# Minibinder design against a Candidatus Magnetomorum helicase and RNase D protein

The target was the protein containing helicase and RNase D from Candidatus Magnetomorum sp. HK-1, possibly a single domain of it.

Target sequence: MSIQYKFFWISPDNSHHMETELNQFLNSIQVISVDRKFVTNGSKSQFCIIIEYMSKQSPEKQSNTAKRIDYREVLSPEDFSLYATIRDWRKETAKKNGLQLYSILNNEQMANIAQNKITTKEGLQTVDGFGKTRMENYGDDIIKIVKKAIGSKKEQLRLTG

Starting binder sequence: NDGYYDEEEYEDERFERNYLRVMKLILRAIIEDIIEEFEANESEQRRLYAILDGFGGDADDALSKLFALMERIKERKRRQ

In silico complex, binder last:
Amino acid sequence: MSIQYKFFWISPDNSHHMETELNQFLNSIQVISVDRKFVTNGSKSQFCIIIEYMSKQSPEKQSNTAKRIDYREVLSPEDFSLYATIRDWRKETAKKNGLQLYSILNNEQMANIAQNKITTKEGLQTVDGFGKTRMENYGDDIIKIVKKAIGSKKEQLRLTG
Amino acid sequence: NDGYYDEEEYEDERFERNYLRVMKLILRAIIEDIIEEFEANESEQRRLYAILDGFGGDADDALSKLFALMERIKERKRRQ
Repeated sequence: MSIQYKFFWISPDNSHHMETELNQFLNSIQVISVDRKFVTNGSKSQFCIIIEYMSKQSPEKQSNTAKRIDYREVLSPEDFSLYATIRDWRKETAKKNGLQLYSILNNEQMANIAQNKITTKEGLQTVDGFGKTRMENYGDDIIKIVKKAIGSKKEQLRLTG
Repeated sequence: NDGYYDEEEYEDERFERNYLRVMKLILRAIIEDIIEEFEANESEQRRLYAILDGFGGDADDALSKLFALMERIKERKRRQ
């Protein structure tokens, strides 16, 4: 068992992409503790974040089954269809950008969007965890997906009528 | 259930929980430093911790809010 340390330097000038950098670091490690050191350089403030960690030897599956939701059983067939469309887009987007799925949308957010048929930026702002950076990166794409799915279903129903 | 709840998405949920835990620790550490270094008053402390309490994954947004508030606290302290 080997304890290691990782240093992150965070300041107003370089706080962009902190989520991506942290996610790449966390993939195969177990964080033991987080400490910090404030550093001033003239009028600029910097924070040194010190992460004490160790490698995971054998990742055990966490048995918190109470948190695992099967959205196919929870959502109506219509809502699940939209959920699955958003999920497919998320998978493609994550693959293209080398991102974790949750850094785009987590499952609860996708269910919320699908269930409420969110088609506006104001609506997306009500989604817990969907902040300004994610809105800038993905908001327009999500809205397009939901609007297209709603429009396609409406047209499909008319043609079968 | 198998095709729509594959192992990749199950592991992604585990990674998210760990990410949220660690990122909250980082945000708390930064907040504590801001409070100590700039002598944040009670109102400012409540606003700082509100950012942590509202955090749900968008770290860049949360950090942007924290640093904007930090600059306001620094300005208030300079005027005193």

All structures and binding outcomes here are computational predictions, and none came from an assay.

Trial 1. D12E + D60E weakened predicted binding relative to the starting design, which remained the template. Binder Asp12 had hydrogen-bonded to the backbone of target Leu101 and Tyr102, and binder Asp60 to that of target His17 and Met18. With both lengthened, the complex could not be modelled reliably. Such backbone bonds may need aspartate's short reach, but neither swap was tested alone.

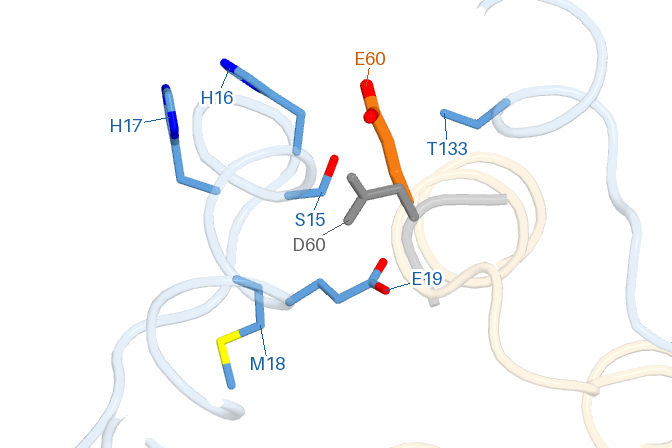
D60E beside target His16, His17, Met18 and Thr133, with the old side chain gray, the new one orange and target residues blue. Each close-up shows one of several predicted models, with close polar atoms joined by dashes; the text counts only contacts that most of the models share.

Trial 2. Y5H was predicted to be harmless and was not kept. Tyr5, in the binder's N-terminal loop, had rested against target Arg68 and Ile69 and hydrogen-bonded to the Ile69 backbone. Histidine held no lasting contact, while binder Glu7 gained a salt bridge to Arg68. The tyrosine's contacts were apparently dispensable or compensated.

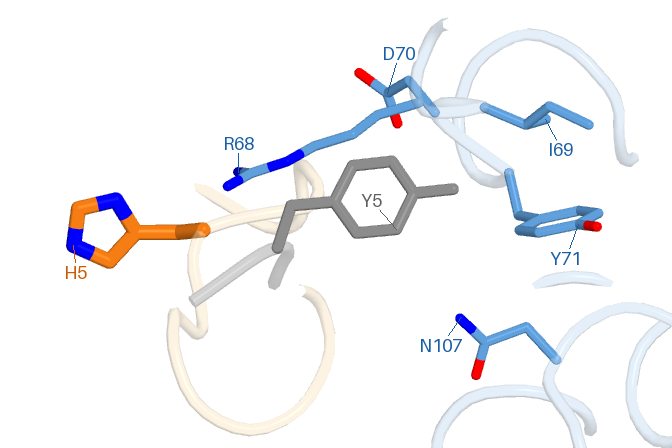
Y5H with target Arg68, Ile69, Asp70 and Tyr71.

Trial 3. F15N strengthened predicted binding and became the template. On the binder's first helix, old and new side chains alike only grazed target Asn27, Gln100 and Tyr102, so direct contacts did not explain the gain. Asparagine may suit this largely polar edge better, and an unfavorable approach of binder Arg14 to target Lys56 also disappeared.

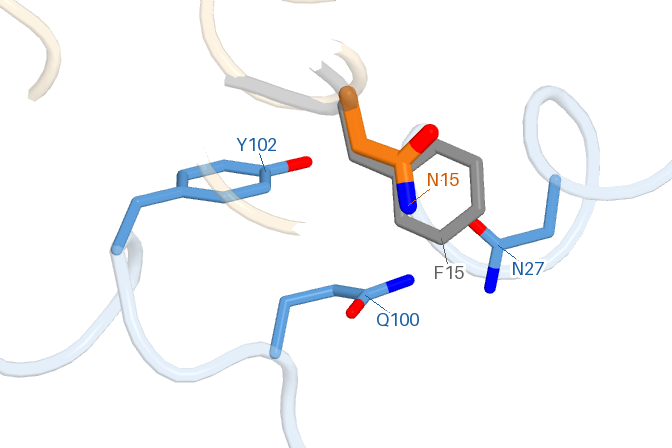
F15N near target Asn27, Gln100 and Tyr102.

Trial 4. Y4F left predicted binding about level, and the template stood. In the binder's N-terminal loop, Tyr4 had leaned on target Phe80. Phenylalanine also reached target Arg72, Tyr83, Ala84 and Arg87, and its backbone hydrogen-bonded to Arg87. The broader contact brought no net benefit, and the hydroxyl appeared unnecessary.

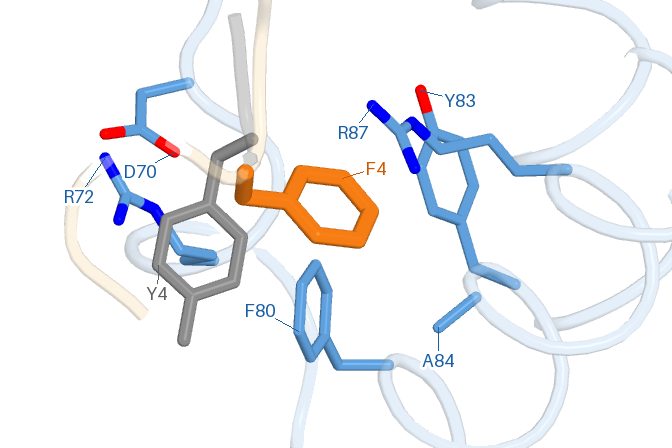
Y4F among target Arg72, Phe80, Tyr83, Ala84 and Arg87.

Trial 5. G3R made no appreciable difference to predicted binding and was set aside. Neither glycine nor arginine at this binder loop position engaged the target consistently, which probably explains why a long, charged side chain was tolerated.

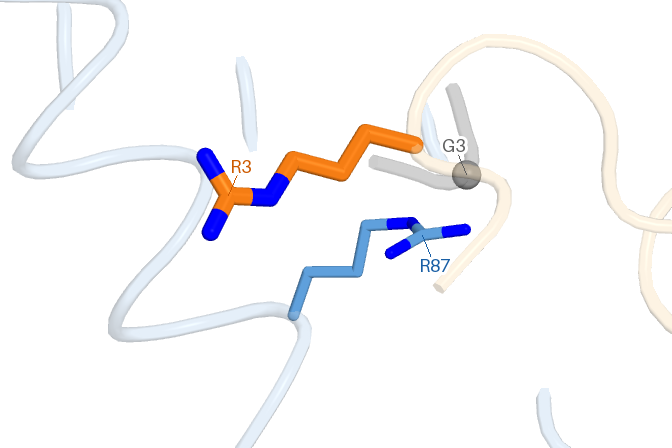
G3R with target Arg87.

Trial 6. G57E was predicted to be very harmful and was dropped. Gly57, in the loop before the binder's third helix, had hydrogen-bonded through its backbone to target Arg134. Glutamate instead formed a salt bridge with Arg134 and a hydrogen bond to target Asn106. However, neighboring binder Asp58 lost its bonds to the backbone of target Gly131 and Lys132. Glycine allows backbone shapes that other residues resist, and may have been needed to seat this loop.

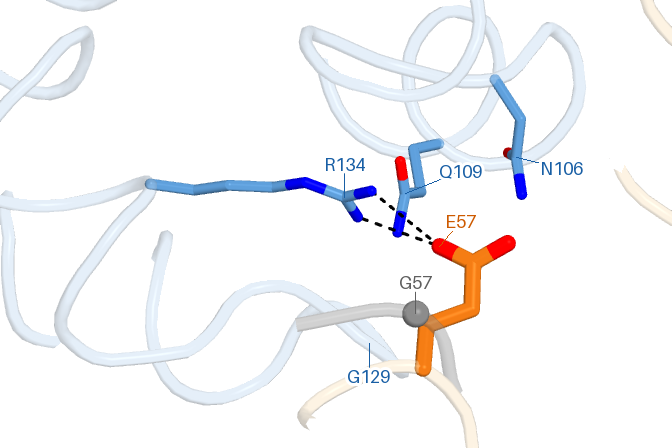
G57E beside target Asn106 and Arg134.

Trial 7. With D12L + V22L, predicted binding was much weaker, and the template was unchanged. No dependable bound arrangement emerged. Leucine could not reproduce binder Asp12's side-chain hydrogen bonds to the target backbone, and might have crowded the spot where binder Val22 had met target Leu22, Leu26 and Val31. Asp12 had now been replaced in two unfavorable pairs, which cast suspicion on its loss without isolating it.

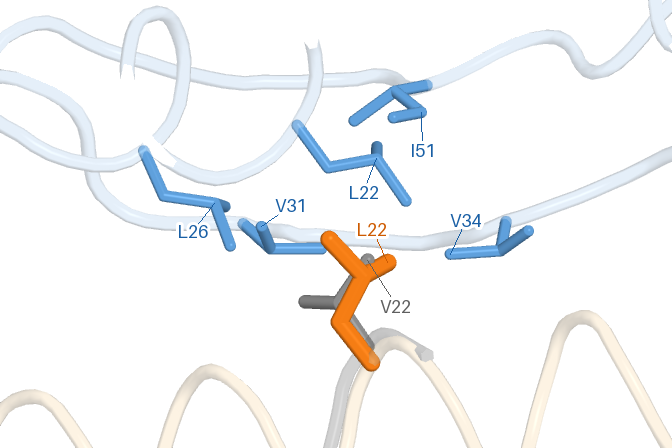
V22L facing target Leu22, Leu26, Val31 and Val34.

Trial 8. Y19R sharply weakened predicted binding and was discarded. From the binder's first helix, Tyr19 had lain against target Glu19, Leu22, Asn23 and Tyr102. Arginine left the binder's placement uncertain, despite the acidic Glu19 at this site. A flexible, charged chain was probably a poor substitute for a flat ring against the leucine and tyrosine.

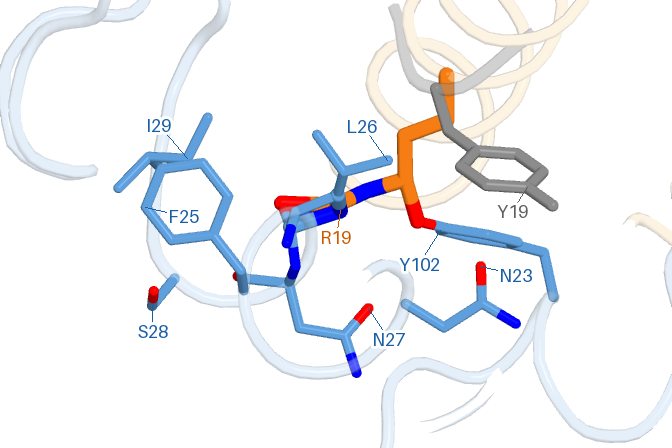
Y19R with target Asn23, Leu26, Asn27 and Tyr102.

Trial 9. E9R was predicted to be harmful, so the template stayed. Glu9, early in the binder's first helix, had formed salt bridges with target Arg87 and Arg90. Arginine gave up both and hydrogen-bonded to the backbone of target Ile69 instead. That bond seemingly could not make up for reversing the charge beside a basic patch.

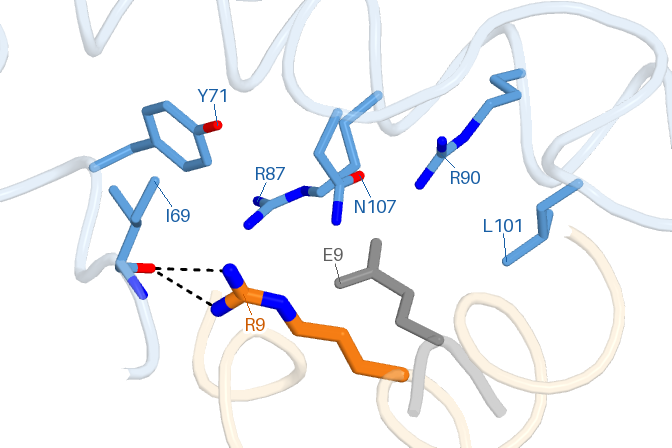
E9R with target Ile69, Arg87 and Arg90.

Trial 10. Y19F + D60S was predicted to be harmless but was not carried forward. Binder Phe19 kept the tyrosine's contacts and also touched target Leu26, suggesting that the ring mattered more than the hydroxyl. On the binder's third helix, Ser60 stayed against target Thr133 and traded aspartate's bond to the target Met18 backbone for hydrogen bonds to target Glu19. Both looked tolerable, although opposing effects could have cancelled.

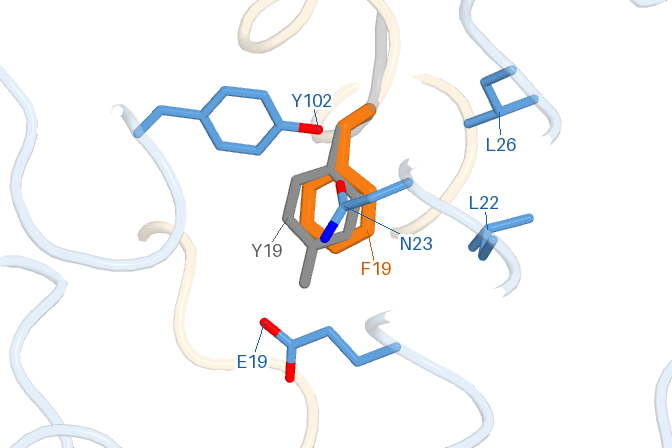
Y19F against target Glu19, Leu22, Asn23, Leu26 and Tyr102.

Trial 11. Predicted binding was stronger with A29L, which joined Asn15 in the template. Ala29, on the binder's first helix, had touched only target Arg36. Leucine extended along the target strand over Val34, Asp35 and Arg36. The larger nonpolar side chain probably covered surface that alanine had left open, although contacts elsewhere shifted too.

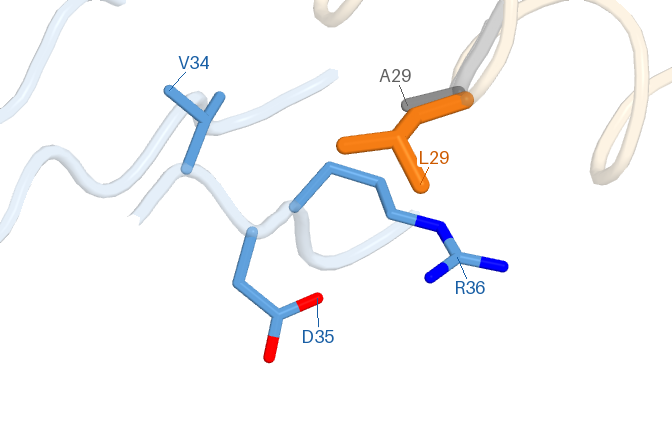
A29L along target Val34, Asp35 and Arg36.

Trial 12. Y10E + I30M was predicted to be helpful, and both swaps entered the template. On the binder's first helix, Tyr10 had rested against target Arg68, and glutamate kept that contact while adding a salt bridge. Further along, binder Ile30 had touched target Phe47 and Ile49, whereas methionine retained only Phe47. Charge pairing and a more flexible hydrophobic side chain were both plausible contributors, but the trial could not separate them.

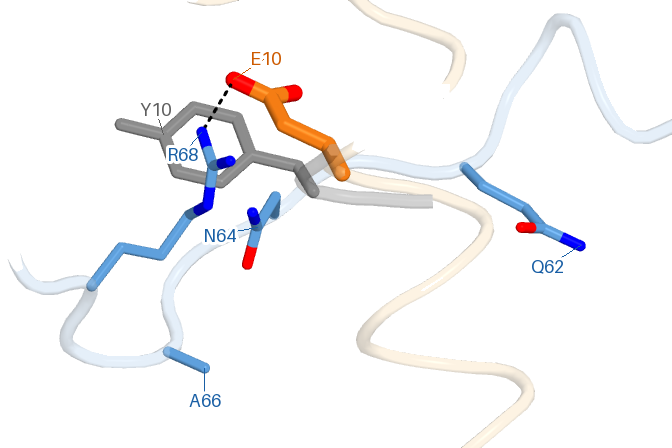
Y10E with target Gln62, Asn64, Ala66 and Arg68.

Trial 13. Y4W had little effect on predicted binding and was not adopted. In this template, binder Tyr4 had contacted target Phe80, Tyr83 and Arg87. Tryptophan found no stable hold on the target, while binder Glu8 gained a salt bridge to target Lys91. As with Y4F, the amount of contact at this position seemed to matter little.

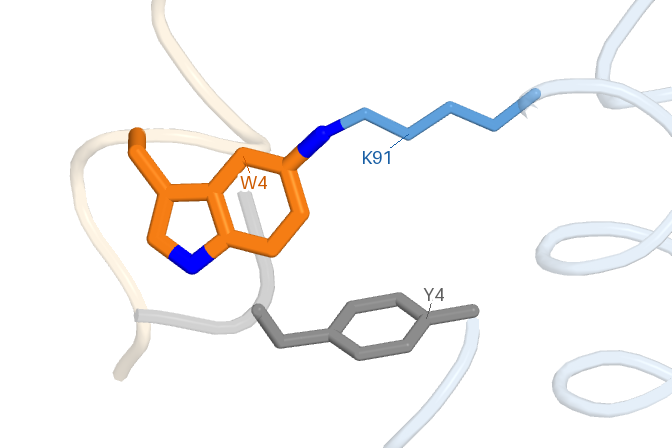
Y4W with target Lys91, the old binder laid onto the new pose.

Trial 14. E16D weakened predicted binding, and the glutamate was retained. Glu16, on the binder's first helix, had lain against target Tyr102 and Asn106 and hydrogen-bonded to the latter. Aspartate touched only Tyr102. Since the charge was the same, the likely cost was a side chain too short to reach Asn106.

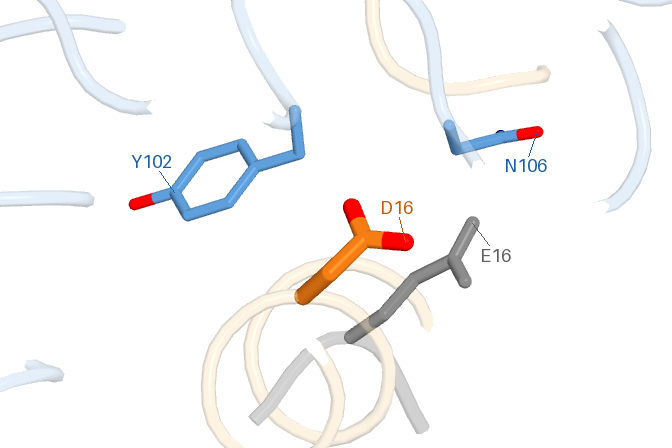
E16D beside target Tyr102 and Asn106.

Trial 15. Y5W was predicted to be harmless, and the template did not change. Like binder Tyr5, tryptophan sat against target Arg68 and Asp70, but it lacked the hydrogen bond to the target Ile69 backbone. Histidine had lost the same bond at no evident cost, so it was probably not an anchor.

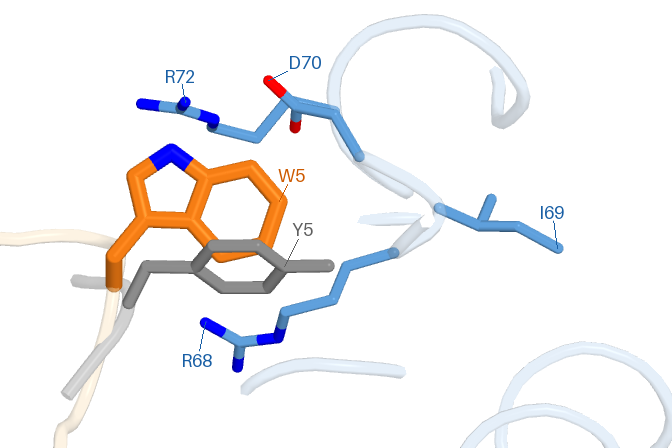
Y5W with target Arg68, Ile69, Asp70 and Arg72.

Trial 16. M30N + I34K made predicted binding far weaker and was rejected. Met30 and Ile34, a turn apart on the binder's first helix, had both pressed against target Phe47. The variant gave no trustworthy model of the complex. A polar amide and a charged amine probably could not cover that aromatic surface, though each swap's share was unknown.

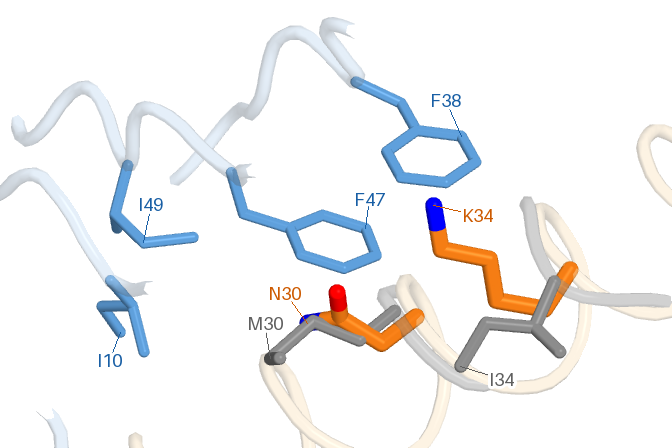
M30N + I34K near target Ile10, Phe38, Phe47 and Ile49, the variant laid onto the earlier design's pose.

Trial 17. I34W was predicted to be harmful and was left out. Binder Ile34 had contacted target Phe47, and tryptophan reached target Phe38 and Ser45 as well. Elsewhere, binder Glu37 lost contact with target Thr40, and binder Glu10 lost its salt bridge to target Arg68. The bulky ring may have shifted the helix, offsetting its wider local contact.

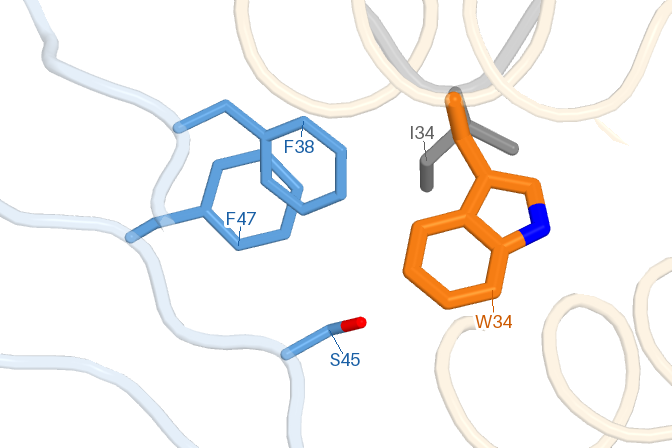
I34W against target Phe38, Ser45 and Phe47.

Trial 18. With E10A, predicted binding was essentially unchanged, and the template kept its glutamate. Alanine at binder position 10 only brushed target Arg68 and could form no salt bridge. That bridge therefore appeared dispensable, and the gain in trial 12 may have owed more to Met30 or to removing Tyr10.

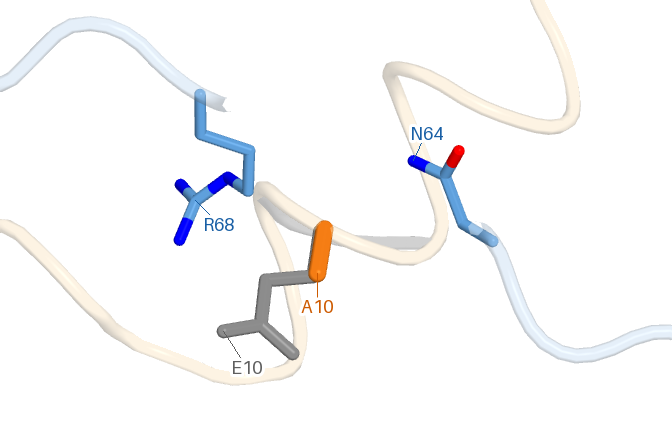
E10A near target Asn64 and Arg68.

The best design was the template from trial 12, carrying Y10E + F15N + A29L + I30M. Its predicted binding was much stronger than that of the starting design, and its interface was modelled with confidence.

Final binder sequence: NDGYYDEEEEEDERNERNYLRVMKLILRLMIEDIIEEFEANESEQRRLYAILDGFGGDADDALSKLFALMERIKERKRRQ

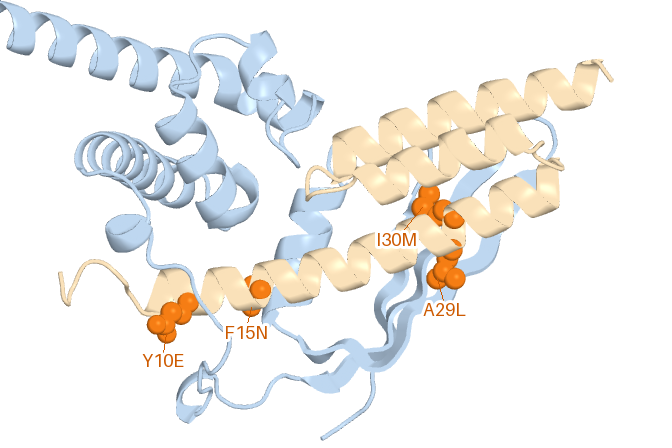
The whole final complex, with the target pale blue, the binder pale orange and side chains that differ from the start as orange spheres.

Overall, the predictions favored a first helix with well-fitted nonpolar side chains. These were an aromatic ring at binder position 19 against target Leu22 and Tyr102, leucine at 29 along target Val34 to Arg36, and medium-sized hydrophobic residues at 30 and 34 over target Phe47. Binder Leu63 and Phe67 also covered target Ile10, but were never varied.

Among polar contacts, the predictions favored binder Glu9 facing target Arg87 and Arg90, and Glu16 reaching target Asn106. Binder Asp12 against the backbone of target Leu101 and Tyr102 looked worth keeping, though it was only changed in pairs. Asparagine was preferred to phenylalanine at binder position 15, and glycine to glutamate at 57, where the loop met target Gly131 to Arg134. Binder positions 3, 4 and 5 tolerated the swaps tried, and alanine served as well as glutamate at 10.

The predictions argued against arginine at binder position 9 or 19, a shorter acid at 16, tryptophan at 34, and making 30 and 34 polar together. Added contacts were not enough in themselves, since G57E and I34W each made new ones and still weakened predicted binding.